The target was a YozE SAM-like domain-containing protein, possibly just one domain of it. Its site was a tryptophan-bearing loop and the helices on either side. Every structure and binding effect described here came from computation, not measurement.

Target sequence: MTENTHPIEDHAKALADDNRFCEWLDAIDALDSGWPHSHYTARRWIEDQCDVESLGRLATDPVAAASLHQIARRFAVWDKNQELDL

Starting minibinder, 70 residues: SAGEEKRRFLRWGRRLAPRVVARARRRGYSSELAHDVLERYAREIRELWRQGVDDDRIVALAMDAIRRFA

Backbone model:
Amino acid sequence: MTENTHPIEDHAKALADDNRFCEWLDAIDALDSGWPHSHYTARRWIEDQCDVESLGRLATDPVAAASLHQIARRFAVWDKNQELDL
Amino acid sequence: SAGEEKRRFLRWGRRLAPRVVARARRRGYSSELAHDVLERYAREIRELWRQGVDDDRIVALAMDAIRRFA
Repeated sequence: MTENTHPIEDHAKALADDNRFCEWLDAIDALDSGWPHSHYTARRWIEDQCDVESLGRLATDPVAAASLHQIARRFAVWDKNQELDL
Repeated sequence: SAGEEKRRFLRWGRRLAPRVVARARRRGYSSELAHDVLERYAREIRELWRQGVDDDRIVALAMDAIRRFA
């Protein structure tokens, strides 16, 4: 039994609360309505992509955790490219 | 260009949305309902924004829509 499963849930929450992450989701047209992503819709998007009903499940589902890490890597690449556009 | 206009709209909408959600919550509506309504009426809101309609007016119209779907 490990204590270290909580950091990934905290990471996912931080992404959902990050305005840059929401901008990334807008850029990839993740929400097909034409309305900008919020912290709420970003959280729901992460949950959907990781196939979990709540972010707490990331701490106990290694497949979902791997999906989150992939999301975080994709965002980091996009975010770095935006810095180069300045 | 169309891409630049879309980016400006999305940036504006991200600033506007918290106002609508906060007002909806003060009136007893869920954040989920407020977000759902904003998404549902995104095209209409964008047209109002493009026309230069005042932000306070757009918030009021969004609140009317929320009340209808509550």

The target's loop presented L31, S33, G34, W35, P36 and S38, with D26 on the preceding helix and Y40, T41, R43 and R44 on the following one. The starting binder surrounded target W35 with F9 and W12 from helix 1 and L38, E39, A42 and I45 from helix 2. Each round edited the incumbent, the best design so far, and edits were carried forward only if they improved on it.

## Round 1

The R14Y+I45L variant was predicted to bind the target worse. Binder R14 had formed a salt bridge with target D26 and rested against P36, while binder I45 touched target W35. Tyrosine cannot supply that charge, a plausible cost, but the variant had no reliable pose from which to read new contacts.

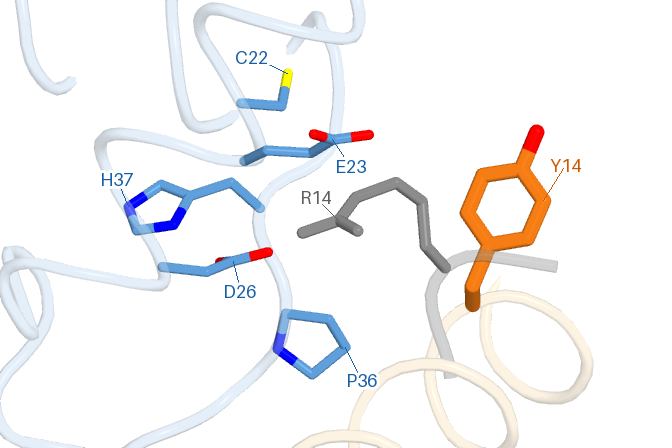
R14Y near target E23, D26 and P36, with the old side chain gray, the new one orange and target residues blue. Throughout, dashed lines are the polar contacts of just the one model drawn; the discussion ignores those that don't recur across predictions.

## Round 2

L10I+E32M on the binder: predicted binding went down against the incumbent. Binder L10 had lain against target D26 and P36, and binder E32 against target Y40. The edits altered a shape on one flank and removed a charge on the other, and the complex could not be modelled with confidence.

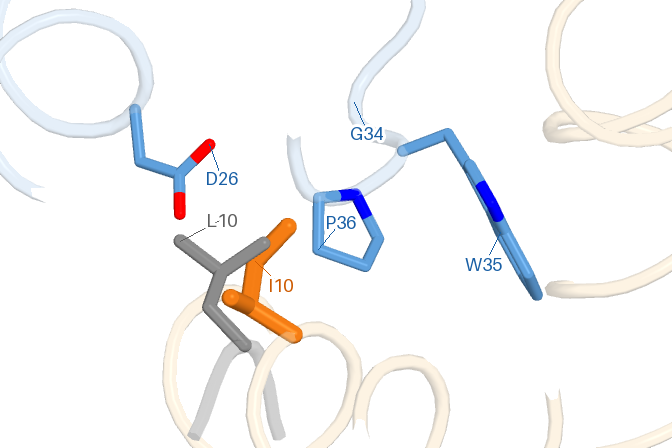
L10I beside target D26, W35 and P36.

## Round 3

Introduced into the incumbent, E39M+A42I produced a computed loss in binding. Both original residues had touched target W35, and binder E39 also reached target L31. No dependable pose emerged, though a branched isoleucine may have crowded the tryptophan where alanine had fitted.

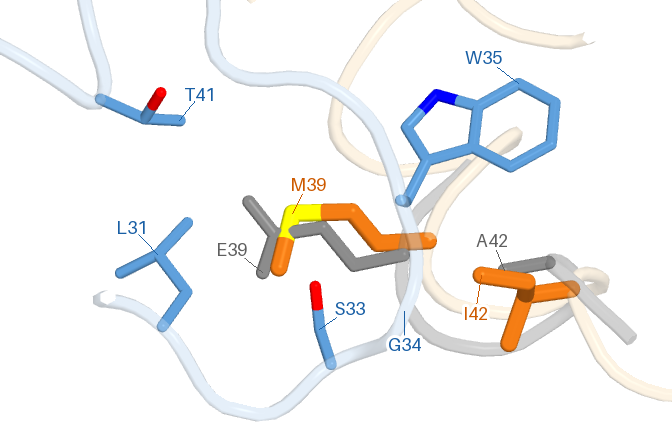
E39M+A42I near target L31, S33 and W35.

## Round 4

The predicted binding verdict on L10A+A42R: worsened. Alanine shortened the side chain that had met target D26 and P36, while arginine put length and charge at a position facing target W35. Either could have hurt, and the binder's placement was uncertain.

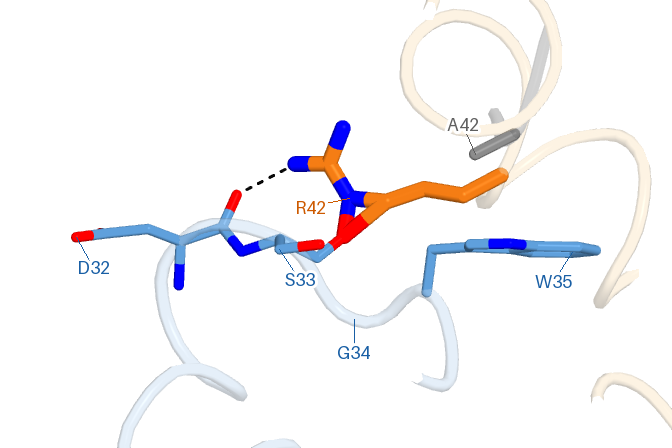
A42R beside target D32, S33, G34 and W35.

## Round 5

Relative to the incumbent, F9I+R14K made the modelled interaction weaker. The binder gave up an aromatic ring against target W35, and its partner for target D26 became a lysine, still positive but with fewer hydrogen-bonding options. Without a trustworthy pose, the contacts could not explain the loss.

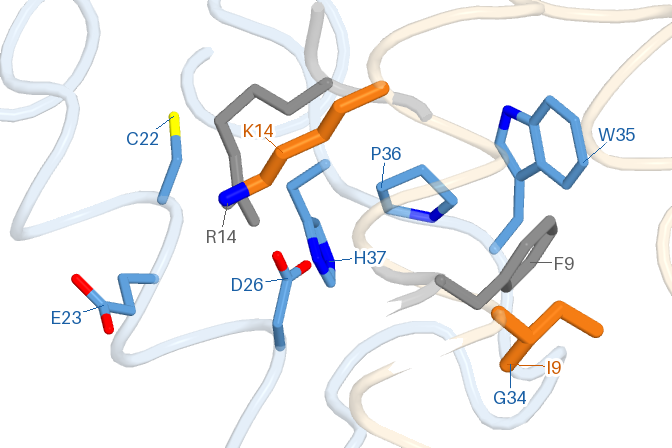
F9I+R14K with target D26, W35 and P36.

## Round 6

What L38V+E39A produced was weaker predicted binding. Both edits shortened binder side chains that had bordered target W35, and valine is also a poorer helix former than leucine. Thinner packing around the tryptophan was a possible cause, although no firm pose supported it.

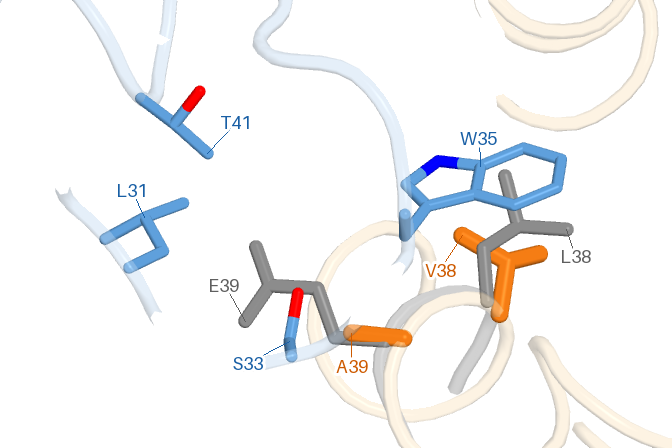
L38V+E39A near target L31, W35 and T41.

## Round 7

The G13Y+H35Q variant was expected to bind far worse. Binder G13 had only grazed target W35 and P36, while binder H35 lay against target Y40. A tyrosine may not have fitted in the glycine's space, and glutamine removed a ring from the other contact. The new arrangement was unresolved.

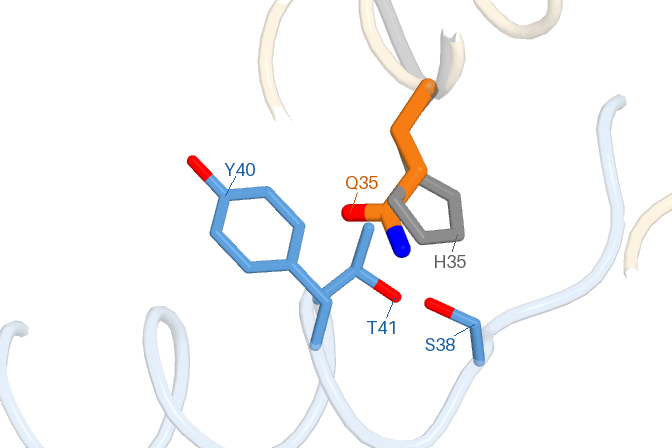
H35Q, overlaid on the earlier design's pose, near target S38, Y40 and T41.

## Round 8

E32T+E39G on the binder: computed binding fell below the incumbent's. The first glutamate had touched target Y40, and the second target L31 and W35. Both replacements were shorter and less favorable in a helix, which might explain why no convincing pose was found.

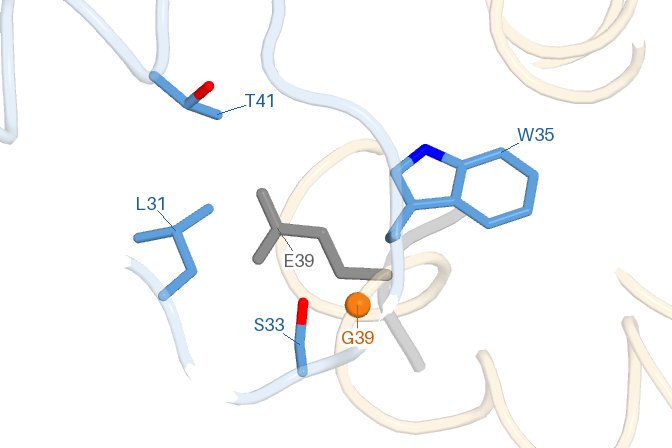
E39G near target L31, S33 and W35.

## Round 9

Introduced into the incumbent, A17F+A42N brought a predicted loss in binding. Binder A17 had lightly brushed target W35, and binder A42 had sat against it. Enlarging both may have left the tryptophan too little room, but the variant's contacts could not be established.

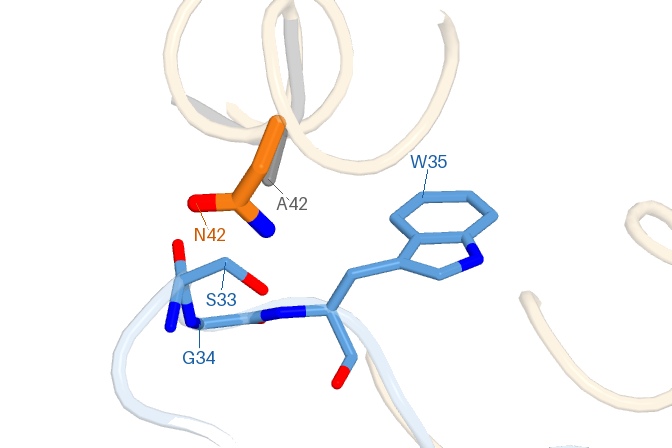
A42N, overlaid on the earlier design's pose, beside target S33, G34 and W35.

## Round 10

For F9Y+L10K, the computed verdict was that binding worsened. Tyrosine added a hydroxyl to the ring facing target W35, and lysine replaced the leucine beside target D26 and P36. Lysine could in principle pair with that aspartate, but there was no credible pose to show it.

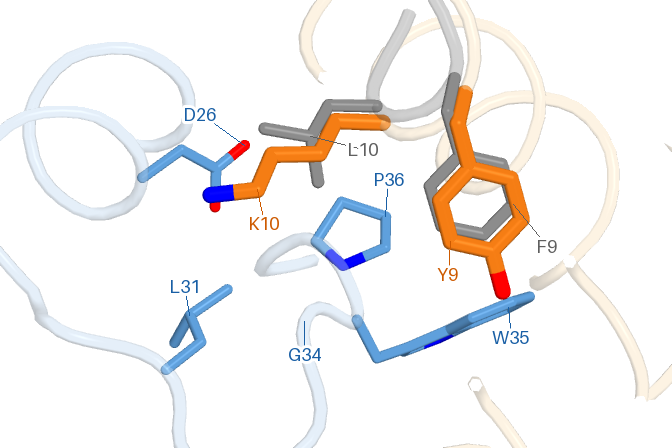
F9Y+L10K with target D26, W35 and P36.

## Round 11

Relative to the incumbent, F9Y+L38I weakened the predicted interaction. Both positions had lined the space around target W35, and even these conservative edits left the pose in doubt. F9Y had now appeared in two losing pairs, suggesting an unwelcome hydroxyl without isolating it.

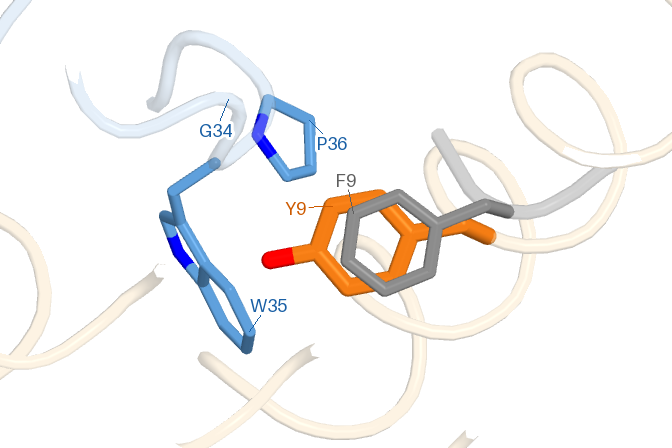
F9Y beside target G34, W35 and P36.

## Round 12

What G13S+E32F yielded was weaker modelled binding. Serine added a polar side chain near target W35 and P36, and phenylalanine replaced the glutamate against target Y40. No pose was secure, but as in round 7, binder position 13 may have lacked room for a side chain.

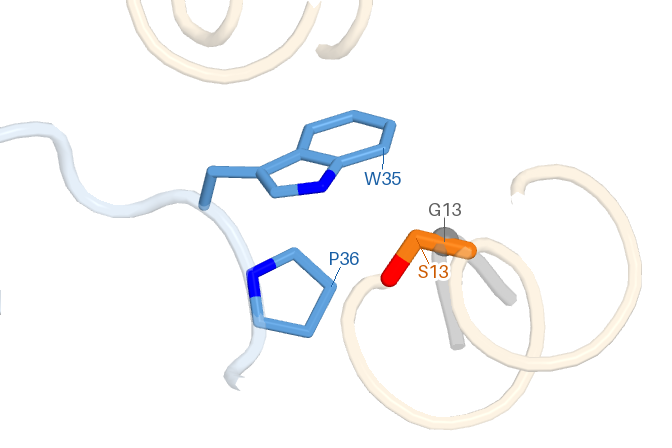
G13S next to target W35 and P36.

## Round 13

The E39F+I45V variant bound worse in the prediction. Phenylalanine brought bulk to the position touching target L31 and W35, while valine trimmed another neighbor of that tryptophan. The binder could not be placed reliably, so the cause stayed open. The starting design remained the incumbent.

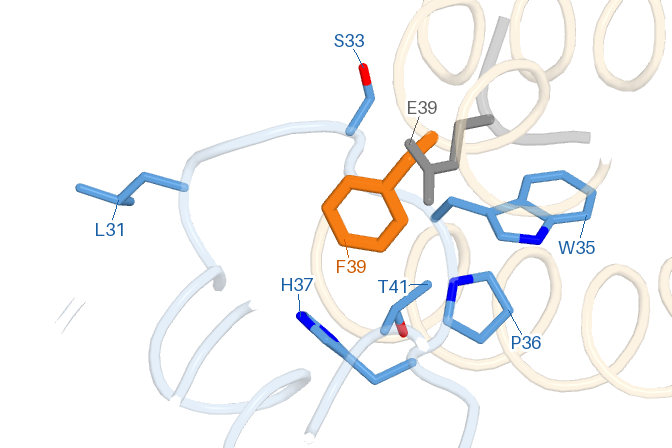
E39F near target L31, W35 and T41.

## Round 14

L38M+A42G on the binder: predicted binding went up sharply, and the variant became the incumbent. Binder M38 kept the contact with target W35, whereas G42 only skimmed target S33 and W35. Elsewhere, binder F9 gained contact with target G34, binder H35 reached target S38, and binder E39 made a backbone hydrogen bond to target S33.

Flexible methionine and the removal of a methyl group may have let the target loop settle more closely against the binder, outweighing glycine's usual cost in a helix. Neither edit was tested alone, so the credit belonged to the pair.

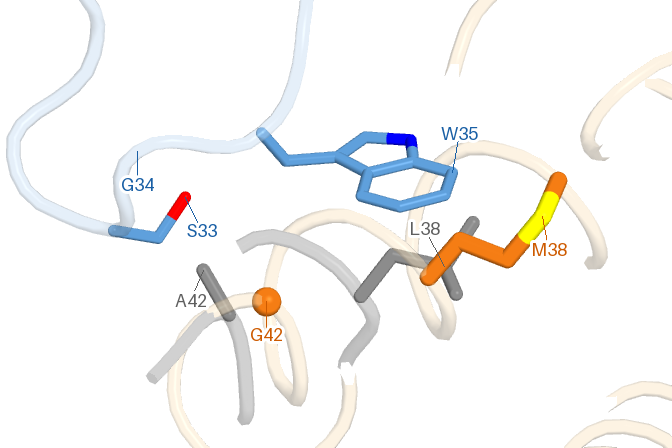
L38M+A42G beside target S33, G34 and W35.

## Round 15

Introduced into the new incumbent, H35D+D36I produced a gain in predicted binding, and both edits were kept. Binder D35 retained the histidine's contacts with target S38 and Y40. Binder I36 packed against target Y40, where the aspartate had made no steady contact. A hydrophobic side chain suits a tyrosine ring and may have helped, though its share was not isolated.

Binder L16 also met target W35, and binder R46 hydrogen-bonded to the backbone of target S33. Binder E39 gained target T41 while losing its contact with target L31 and its bond to S33.

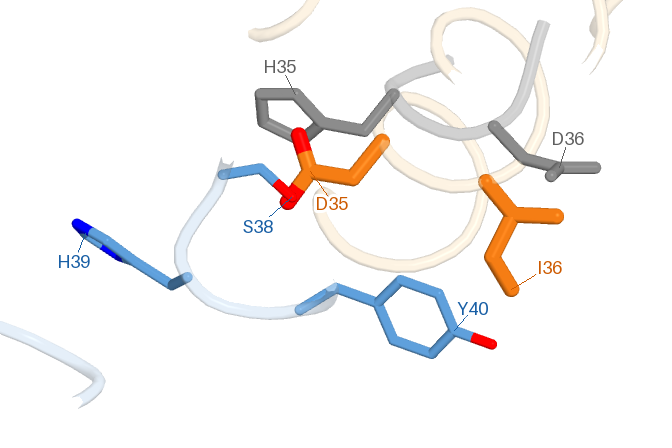
H35D+D36I with target S38, H39 and Y40.

## Round 16

The modelled binding verdict on E39D+E47A: greatly worsened. In the incumbent, binder E39 touched target T41 and formed a salt bridge with target R44. The shorter D39 instead met target L31 and hydrogen-bonded to S33. Binder position 47 had no steady contact before or after.

Binder D35 lost target Y40, and binder R46 lost target S33. New polar links from binder K6 to target D29 and binder D35 to target S38 did not compensate. Glutamate's reach probably mattered, although an indirect effect of E47A remained possible.

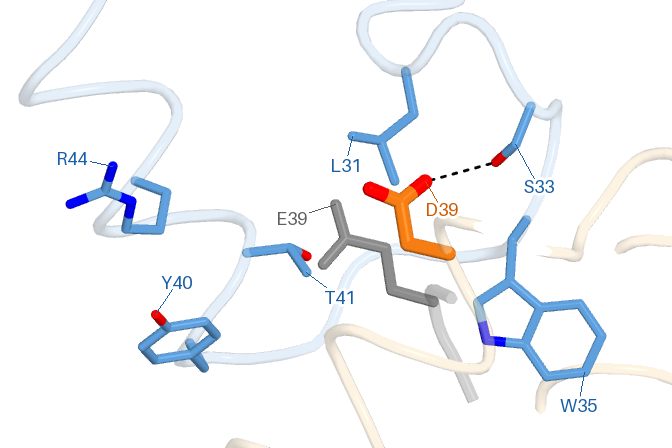
E39D among target L31, S33, T41 and R44.

## Round 17

Relative to the incumbent, L10N+R14K made the predicted interaction neither clearly stronger nor weaker, and the edits were not kept. Binder N10 gave up target P36 but hydrogen-bonded to D26 and the backbone of G34. Binder K14 still touched target P36, without the salt bridge to D26.

Binder K6 gained a salt bridge with target D29 and contacts with D32 and G34. Meanwhile, binder W12, D35 and E39 lost their links to target W35, Y40 and R44, respectively. The gains and losses appeared to cancel.

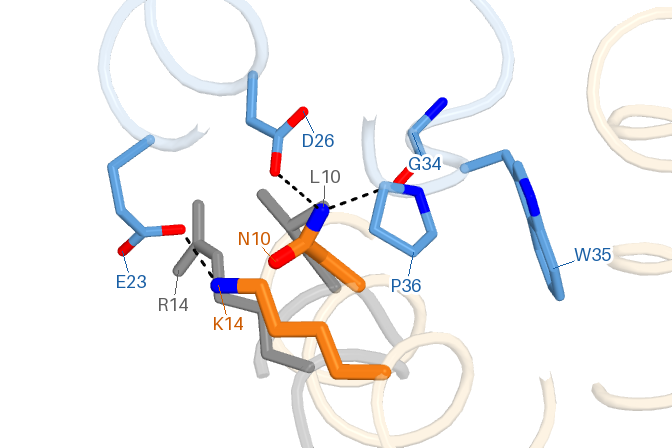
L10N+R14K near target D26, G34 and P36.

## Round 18

What D35H+R67A produced was weaker computed binding. The restored binder histidine touched target S38 but not Y40, while position 67, on binder helix 3, made no lasting contact in either form. Binder W12 lost target W35, and binder E39 lost its salt bridge with target R44. This suggested that aspartate suited position 35 better in this background, though R67A may have contributed.

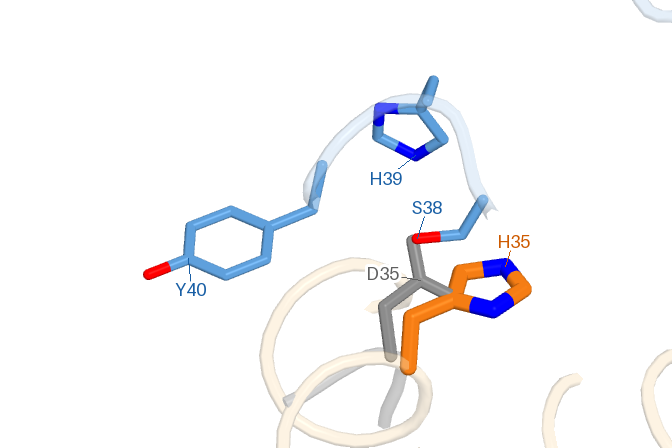
D35H beside target S38, H39 and Y40.

## Round 19

The G42M+I45Y variant was predicted to bind far worse. Binder G42 had left space beside target S33 and W35, and binder I45 had rested against the tryptophan. With both enlarged, no reliable pose remained. Crowding was a reasonable inference, consistent with every earlier enlargement at position 42.

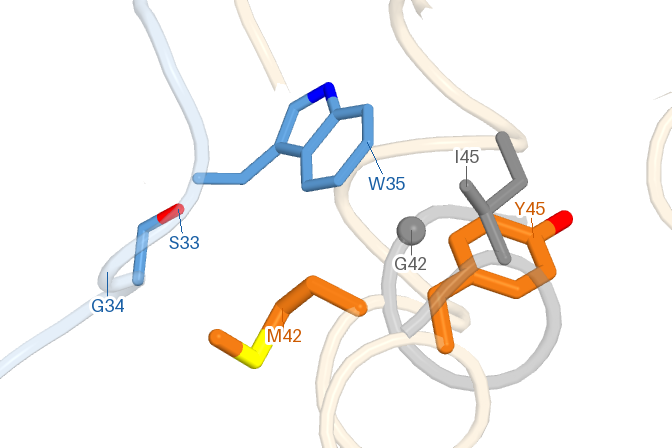
G42M+I45Y near target S33, G34 and W35.

## The resulting design

The overall best was the round 15 design, carrying H35D+D36I+L38M+G42 from the A42G edit. It was predicted to bind far better than the start, with a confidently modelled interface.

Final sequence: SAGEEKRRFLRWGRRLAPRVVARARRRGYSSELADIVMERYGREIRELWRQGVDDDRIVALAMDAIRRFA

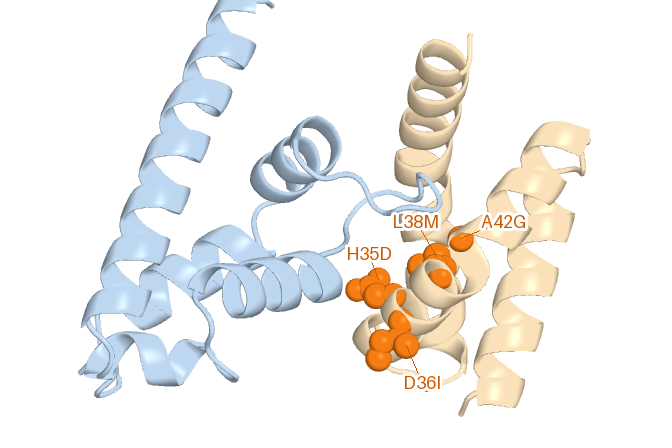
The whole final complex, with the target pale blue, the binder pale orange and side chains that differ from the start as orange spheres.

## What the predictions favored

The predictions favored a hydrophobic cradle for target W35, built from binder F9, W12, L16, A17, M38 and I45, with glycine at 42. Every variant with a residue larger than alanine at 42, a side chain at 13, a beta-branched residue at 38, or a replacement for F9 or I45 fared worse. All edits came in pairs, so these were patterns to avoid, not isolated effects.

On one flank, the favored design met target Y40 with binder E32, D35 and hydrophobic I36. Long acidic side chains at binder 32 and 39 paired with target R43 and R44, and no variant replacing either improved. Binder R43 and R46 engaged target S33.

On the other flank, binder L10 and R14 covered target D26 and P36, although asparagine and lysine together served about equally. The predictions thus allowed some polar exchange there, while favoring room around the tryptophan and full glutamate reach toward the target's arginines.